The target is general stress protein 18, from bacteria.

Target sequence: MKKRVAVLVTHEFEDAEYSEPVEAFRATRNSVTNIENKAGNIVYGKNRKISVSIDKGIDEVNVHEFDALLLPGGESPSRLYIDDRFVLFVRKFANTQKPIFMCPSSPILLIHAGVIKGRRITHMQSIYKDLEDAGAVLYDQEVINDNNMYISSRSTQDLPFFIQETIKVLNR

Starting nanobody sequence: QLQLVESGGGLVQAGGSMRLSCAASGSISKNVMGWHRQAPGKQRELVAAISSYFIYYDDSVKGRFTISRDNTKNTVYLQMNSLKVEDTAVYYCARIGSVISPRAYWGQGTQVTVSS

Predicted starting complex, target first:
């Protein structure tokens, strides 16, 4: 069955954390919608290997339109959480209990959305303290799947484990 | 221009096994490669896919079919076990489009016929 995946992404995202999951989702008959400030914007990865054309602005979308949410890492999550519209979207999406696919740095968005407490998470080391203070249950594993709701990845090197898990979740 | 050539198809009895091969004219190591099939009067459907990041199987073949690849030979394989009459189709190898290179490339197909 075809699933609809929302991607919240802005400038300085980790190039592989966008391109590899999105390639896998599309190859397995899922659709991807890139969401940022305004449709038609172009955002650039931190390594300048990938540019992403934004399909819809954040004010044009509703969480009901999507079956899953992908949050590429890099500096993109930290740039997004300063705008309450993205934080609110993440909070609303989490409340639907649909899957959220988190790259190593992107759990910071869920902290700001107030939806991380008690959840099982892996992460990059640099946000360990923020997650601990927010009450996440922390693991040092390649990928953690918390009840098909929060799927998190530890590092860009762990993308194969992460992508395989996200495909399993999308195809259930 | 990437060229894909399928081989290994033919006639097999139900319950039997068959291995399909897909030889690529160039490197496939950084691509998602797939096997699709098309039965008469039906739409082409994805059967299995493989990349360095994941392996996917359609529910109809899970547990019976195995996709693999040999990057040194630029070749993708589909091992088909416990074949059923409903597996009868033309099987196509594909290089599936990516974010960087959205163009898909298709082979000419190889017929697989499963008799009862």
């Amino acid at each position: 069955m075809k699933k609809r995946v929302a991607v919240l992404v802005t400038h300085e995202f980790e190039d592989a954390e966008y391109s590899e999951p999105v390639e896998a989702f599309r190859a397995t008959r899922n659709s991807v919608t890139n969401i940022e400030n305004k449709a038609g914007n172009i955002v650039y990865g931190k390594n300048r290997k990938i540019s992403v054309s934004i399909d819809k602005g954040i004010d044009e979308v509703n969480v009901h339109e999507f079956d899953a949410l992908l949050l590429p890492g890099g500096e993109s999550p930290s740039r997004l959480y300063i705008d309450d519209r993205f934080v609110l979207f993440v909070r609303k999406f989490a409340n639907t209990q649909k899957p959220i696919f988190m790259c190593p740095s992107s759990p910071i968005l869920l902290i700001h959305a107030g939806v991380i407490k008690g959840r099982r998470i892996t992460h990059m080391q640099s946000i360990y303290k923020d997650l601990e203070d927010a009450g996440a249950v922390l693991y040092d594993q390649e990928v953690i799947n918390d009840n098909n709701m929060y799927i998190s990845s530890r590092s860009t090197q762990d993308l194969p484990f992460f992508i395989q898990e996200t495909i399993k979740v999308l195809n259930r | 221009q990437l060229q894909l050539v399928e081989s290994g198809g033919g006639l097999v009895q139900a319950g039997g096994s068959m291995r399909l091969s897909c030889a690529a004219s160039g490197s496939i190591s950084k691509n998602v490669m797939g096997w699709h099939r098309q039965a008469p009067g039906k739409q082409r459907e994805l059967v299995a896919a493989i990349s360095s990041y994941f392996i996917y199987y359609d529910d109809s073949v899970k547990g019976r079919f195995t996709i693999s690849r040999d990057n040194t030979k630029n070749t993708v394989y589909l091992q088909m076990n416990s074949l059923k009459v409903e597996d009868t189709a033309v099987y196509y190898c594909a290089r599936i489009g990516s974010v960087i290179s959205p163009r898909a490339y298709w082979g000419q197909g190889t017929q697989v016929t499963v008799s009862s």

All structures and outcomes below are computed predictions, and none has been confirmed by experiment.

The first candidate carries Tyr56→Phe in the binder's CDR2, where the tyrosine rests against the target's Thr28 and Asn171. In this variant, the bond with the target is predicted to be stronger than in the starting design. Phe56 keeps both contacts and adds target Arg29, which also forms a salt bridge with binder Asp58. Losing the hydroxyl may let the ring settle closer to the arginine. This candidate becomes the parent, the best design so far and the base for further mutations.

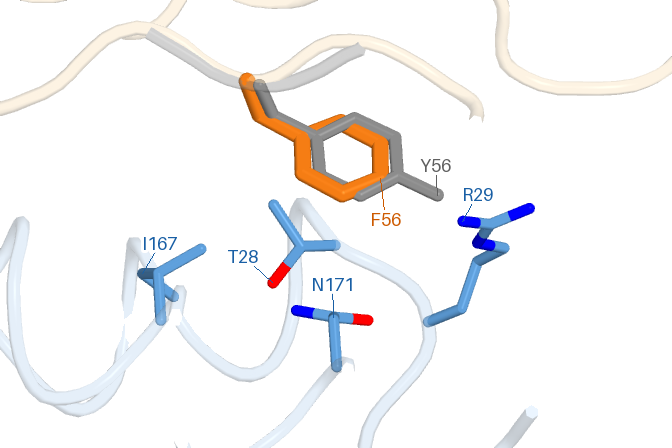
Tyr56→Phe is shown with the old side chain in gray, the new one in orange, and target Thr28, Arg29, Ile167 and Asn171 in blue. Throughout, dashed lines are the polar contacts of just the one model drawn; the text goes by what most predictions agree on, which may be fewer bonds.

Gly97→Asn adds a side chain in CDR3, where the glycine only grazes target Glu23. Carrying it, the nanobody is expected to be a far weaker binder than the parent. The prediction cannot place it reliably on the target. Glycine allows backbone angles that other residues find costly, and the loop may need that freedom.

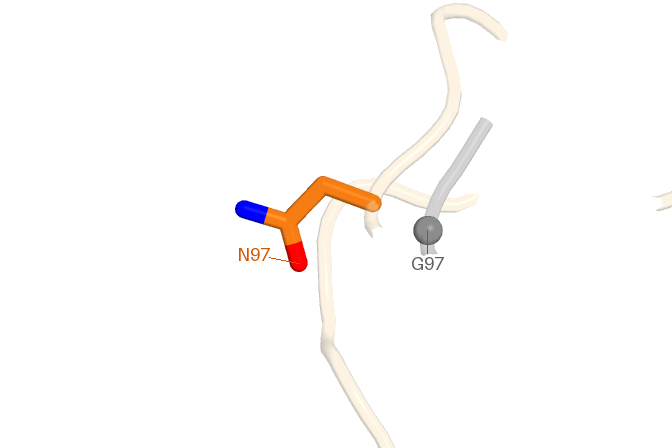
Gly97→Asn is shown with no target residue near enough to draw.

Phe54→Met + Ile55→Tyr changes neighbors in CDR2. Phe54 lies against target Ala24, Thr28, Ile163 and Gln164, while the backbone of Ile55 hydrogen-bonds to Gln164. In the model, the pair renders the binder much less sticky toward the target, and no dependable binding arrangement emerges. Flexible methionine may fill the site less well than a flat ring, or tyrosine may disturb the adjacent backbone, but this candidate cannot separate the two.

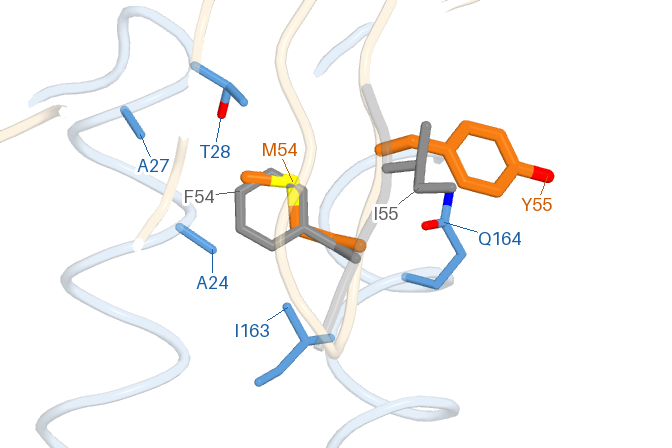
Phe54→Met + Ile55→Tyr is shown with target Ala24, Ala27, Thr28, Ile163 and Gln164.

Asp58→Gln replaces the CDR2 residue that forms the salt bridge with target Arg29. In this variant, the computed bond with the target is far weaker than in the parent, and the binder's position becomes uncertain. Glutamine is longer and uncharged, so losing the attraction to the arginine is a plausible cause.

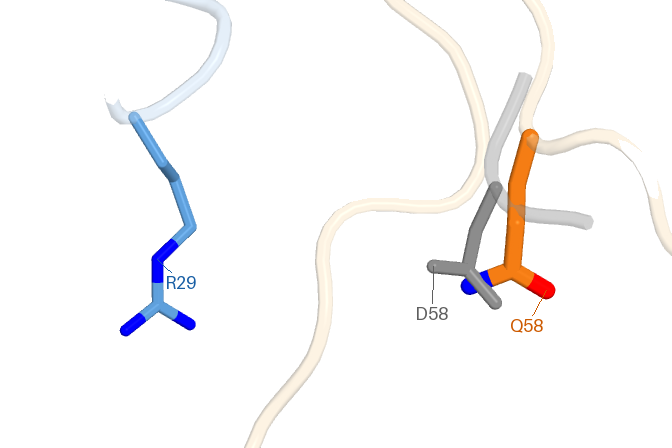
Asp58→Gln is shown beside target Arg29.

Ser101→Asp puts a negative charge at a CDR3 position with no consistent target contact. Carrying it, the nanobody is predicted to be a stronger binder than the parent. Asp101 has no lasting partner on the target either, but the backbone of binder Val99 gains a hydrogen bond to target Glu23, while binder Val32 loses touch with that glutamate. The benefit may be indirect, through the shape of the loop. Asp101 joins Phe56 in the parent.

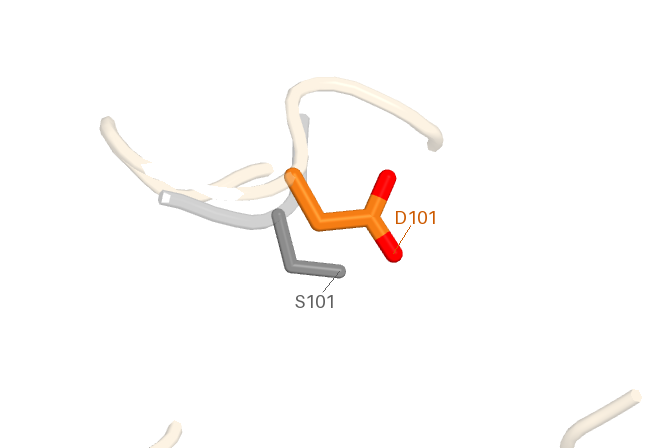
Ser101→Asp is shown with no target residue within drawing range.

Val99→Tyr enlarges a CDR3 residue that nestles against target Tyr18, Ser19 and Glu23 and makes that backbone hydrogen bond. As modelled, the mutation renders the binder far less sticky toward the target. Tyr99 touches only Tyr18, and the hydrogen bond disappears. The ring is probably too bulky to sit against the helix as valine does.

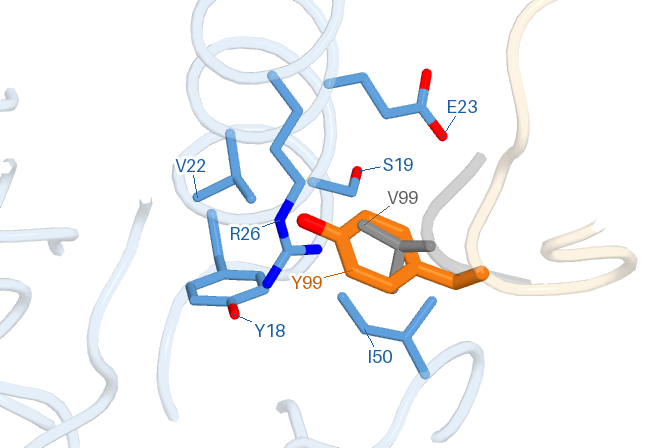
Val99→Tyr is shown with target Tyr18, Ser19, Val22, Glu23, Arg26 and Ile50.

Ser98→Tyr alters the preceding CDR3 residue, which leans on target Glu23. In this variant, the predicted bond with the target is much weaker than in the parent. With no trustworthy model of the complex, the cause is uncertain, though a large ring may not fit in the space that serine occupies.

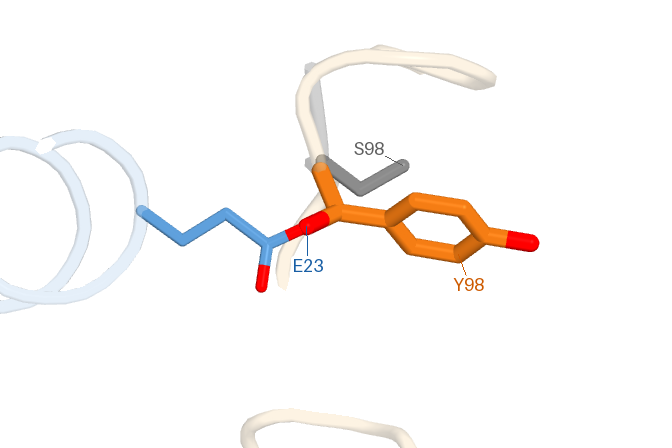
Ser98→Tyr is shown beside target Glu23.

Ile96→Asp swaps a hydrophobic CDR3 side chain, in contact with target Ala27, for a short acidic one. Carrying it, the nanobody is expected to bind more strongly than the parent. Asp96 only brushes Ala27, binder Ser98 eases away from target Glu23, and binder Asp58 loses its salt bridge with target Arg29. These contacts do not explain the gain, and they suggest that the bridge is not indispensable. Asp96 is carried forward.

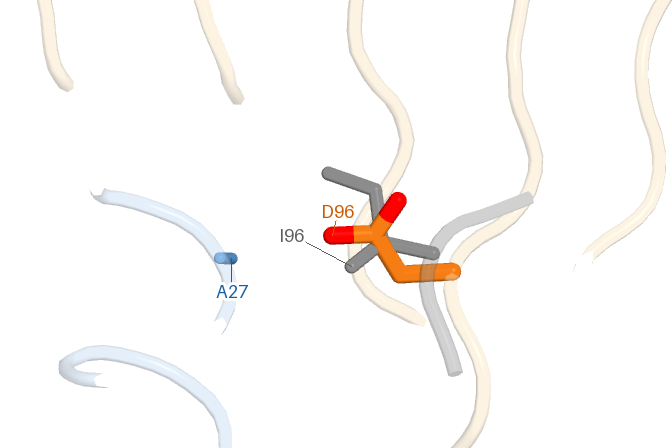
Ile96→Asp is shown beside target Ala27.

Phe54→Pro removes the CDR2 aromatic ring that now sits against target Ala24, Thr28 and Ile163. In the prediction, this renders the binder far less sticky toward the target, with no convincing placement on it. Proline both restricts the backbone and covers less surface. Since the candidate containing Met54 also fares badly, this patch between target helices probably favors the ring.

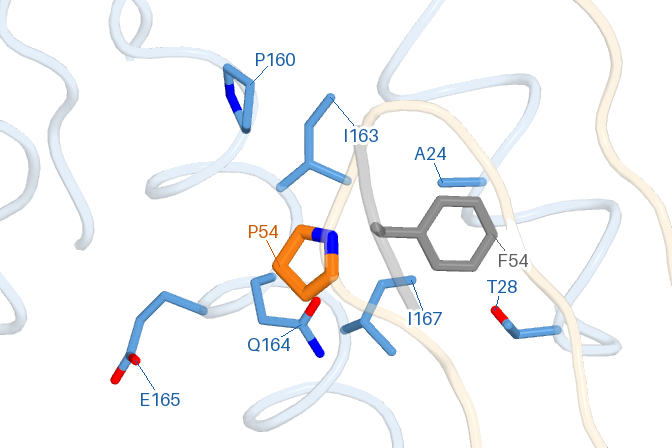
The Phe54→Pro variant is overlaid on the parent's pose, with target Ala24, Thr28, Ile163 and Gln164 among the residues drawn.

Ser98→Ala takes the hydroxyl off a CDR3 residue that, in the current parent, just skims target Glu23. In this variant, the modelled bond with the target is far weaker than in the parent. The binder moves to a different position, Ala98 finds no stable contact, and binder Tyr53 loses a hydrogen bond it had with Glu23. The hydroxyl may help organize CDR3, which would make it matter even with so little direct contact.

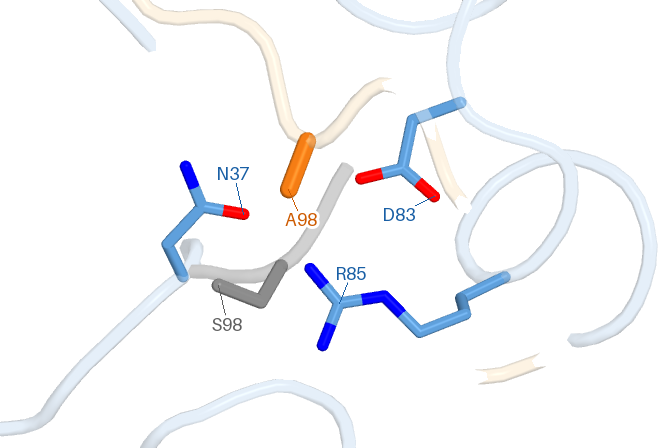
Ser98→Ala is shown with the parent overlaid on the variant's pose, near target Asn37, Asp83 and Arg85.

Asp96→Glu + Ser98→Thr adds a carbon to each of two CDR3 residues that lightly touch target Ala27 and Glu23, respectively. Carrying both, the nanobody is predicted to be a stronger binder than the parent. Glu96 now rests against Ala27, and Thr98 against Glu23. In CDR2, Tyr53 gains contact with target Leu159, Phe54 with target Gln164, and Phe56 with target Arg29, although Tyr53 gives up its hydrogen bond to Glu23. The larger side chains probably close small gaps while preserving the charge and the hydroxyl. Neither can be credited alone, and both pass into the parent.

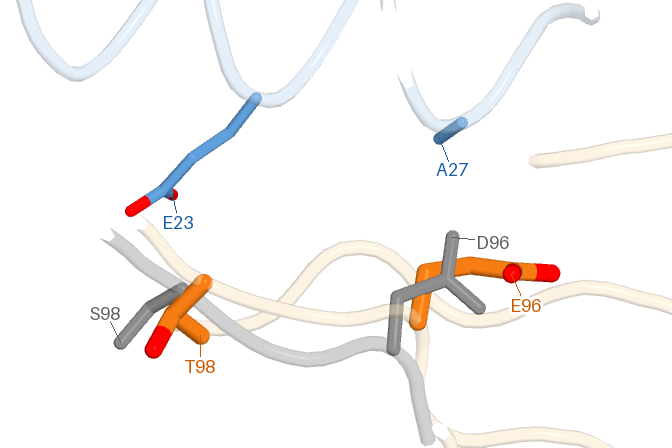
Asp96→Glu + Ser98→Thr is shown with target Glu23 and Ala27.

Val99→Ser puts a small polar residue in CDR3, where valine meets target Tyr18, Ser19 and Glu23. In the model, it renders the binder less sticky toward the target. Ser99 keeps the backbone hydrogen bond to Glu23 and adds one from its side chain, but valine's packing is gone, and binder Ile100 parts from target Ile50. The new hydrogen bond apparently does not repay the lost nonpolar contact.

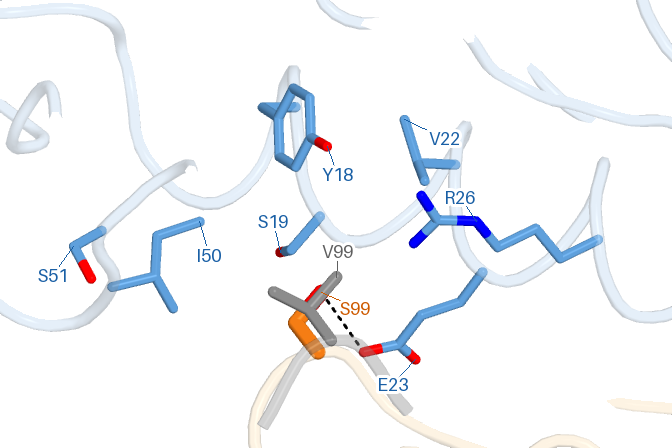
Val99→Ser is shown with target Tyr18, Ser19, Val22, Glu23, Arg26, Ile50 and Ser51.

Tyr53→Arg + Val99→Ser combines that mutation with one in CDR2, where Tyr53 lies across target Glu20, Leu159, Pro160 and Ile163. In this variant, the computed bond with the target is far weaker than in the parent. Arg53 forms a salt bridge with Glu20 and still touches Pro160 and Ile163, but not Leu159. Ser99 and binder Ile100 behave as with Val99→Ser alone, and binder Phe56 loses target Arg29. Because the serine by itself costs less, arginine likely adds to the loss, perhaps by covering this largely nonpolar patch less well than a ring.

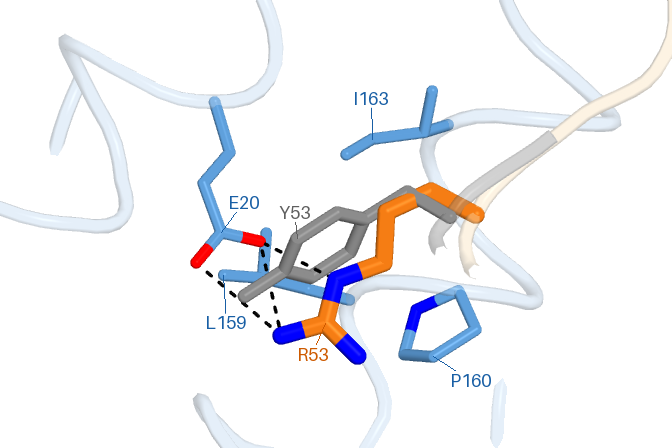
Tyr53→Arg is shown with target Glu20, Leu159, Pro160 and Ile163.

Val99→Tyr comes up again, now alongside Glu96 and Thr98, with the parent's valine still against target Tyr18, Ser19 and Glu23. Carrying it, the nanobody is expected to be a much weaker binder than the parent. This time Tyr99 keeps its contact and backbone hydrogen bond with Glu23 and reaches target Ile50. However, it leaves Tyr18 and Ser19, and binder Ile100 loses its own hold on Ile50. In both settings, tyrosine seems too large to reproduce valine's fit.

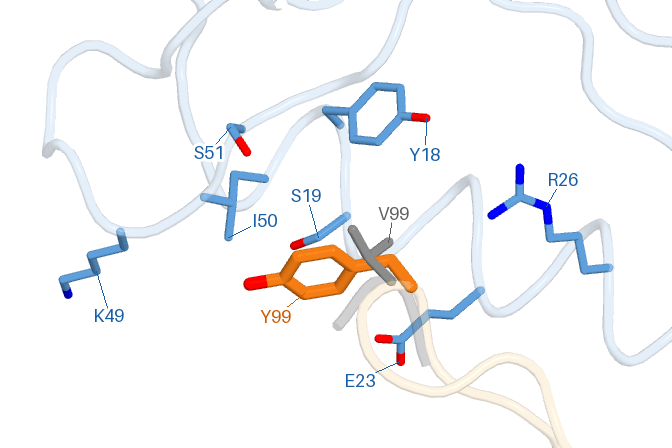
Val99→Tyr is shown with target Tyr18, Ser19, Glu23, Arg26, Lys49, Ile50 and Ser51.

Val32→Tyr enlarges a CDR1 residue that touches target Ala27. As modelled, it renders the binder less sticky toward the target. Tyr32 spreads over target Glu23, Ala24 and Ala27, but binder Tyr53 loses target Glu20 and Leu159, and binder Phe54 loses Ala24. The new ring appears to make its contacts by crowding the CDR2 rings out of theirs.

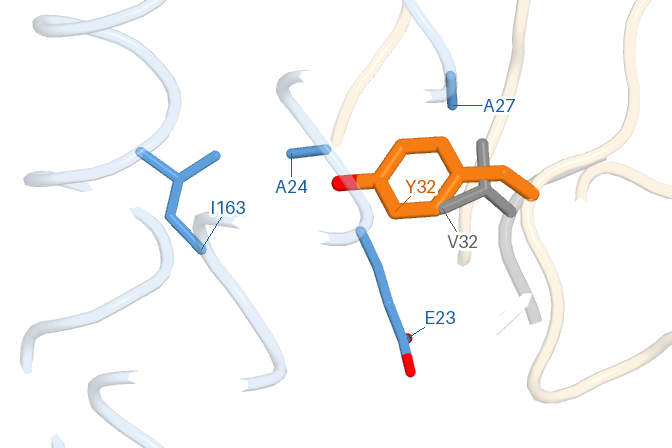
Val32→Tyr is shown with target Glu23, Ala24, Ala27 and Ile163.

The best design overall differs from the start by Tyr56→Phe + Ile96→Glu + Ser98→Thr + Ser101→Asp. It is predicted to bind far more strongly than the starting nanobody, and its interface is modelled with confidence.

Its sequence: QLQLVESGGGLVQAGGSMRLSCAASGSISKNVMGWHRQAPGKQRELVAAISSYFIFYDDSVKGRFTISRDNTKNTVYLQMNSLKVEDTAVYYCAREGTVIDPRAYWGQGTQVTVSS

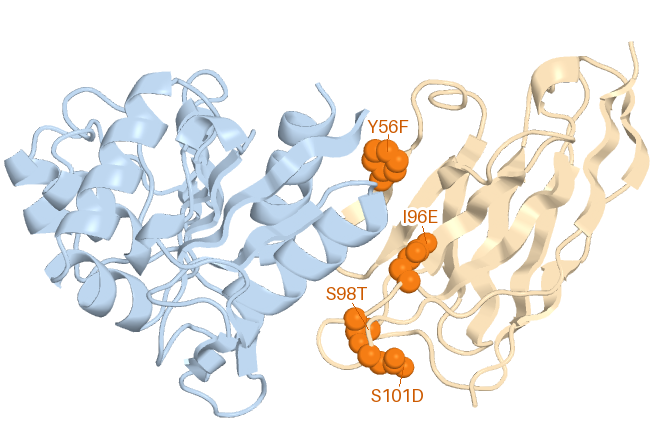
The whole complex is shown with the target in pale blue, the binder in pale orange, and the side chains that differ from the start as orange spheres.

Against this target, the predictions favor a binder that covers the helical stretches from Tyr18 to Thr28 and from Leu159 to Asn171 with aromatic CDR2 side chains. Binder Tyr53 lies over target Glu20, Leu159, Pro160 and Ile163, binder Phe54 spans the two helices, and binder Phe56, preferred to tyrosine, meets target Thr28, Arg29, Ile167 and Asn171. Around them, the backbone of binder Ile55 hydrogen-bonds to target Gln164, the binder's acidic Asp58 pairs with target Arg29, and framework Leu46 rests on target Thr28 and Arg29.

In CDR3, the predictions favor a compact nonpolar valine at 99, its backbone bonded to target Glu23, with Ile100 beside it reaching target Ile50. They also favor glycine at 97, a small hydroxyl-bearing residue at 98, and acidic residues at 96 and 101, although neither acid forms a salt bridge with the target. They disfavor bulky rings at binder positions 32, 98 and 99, removing the ring at 54, and trading the packing at 53 or 99 for an extra polar bond.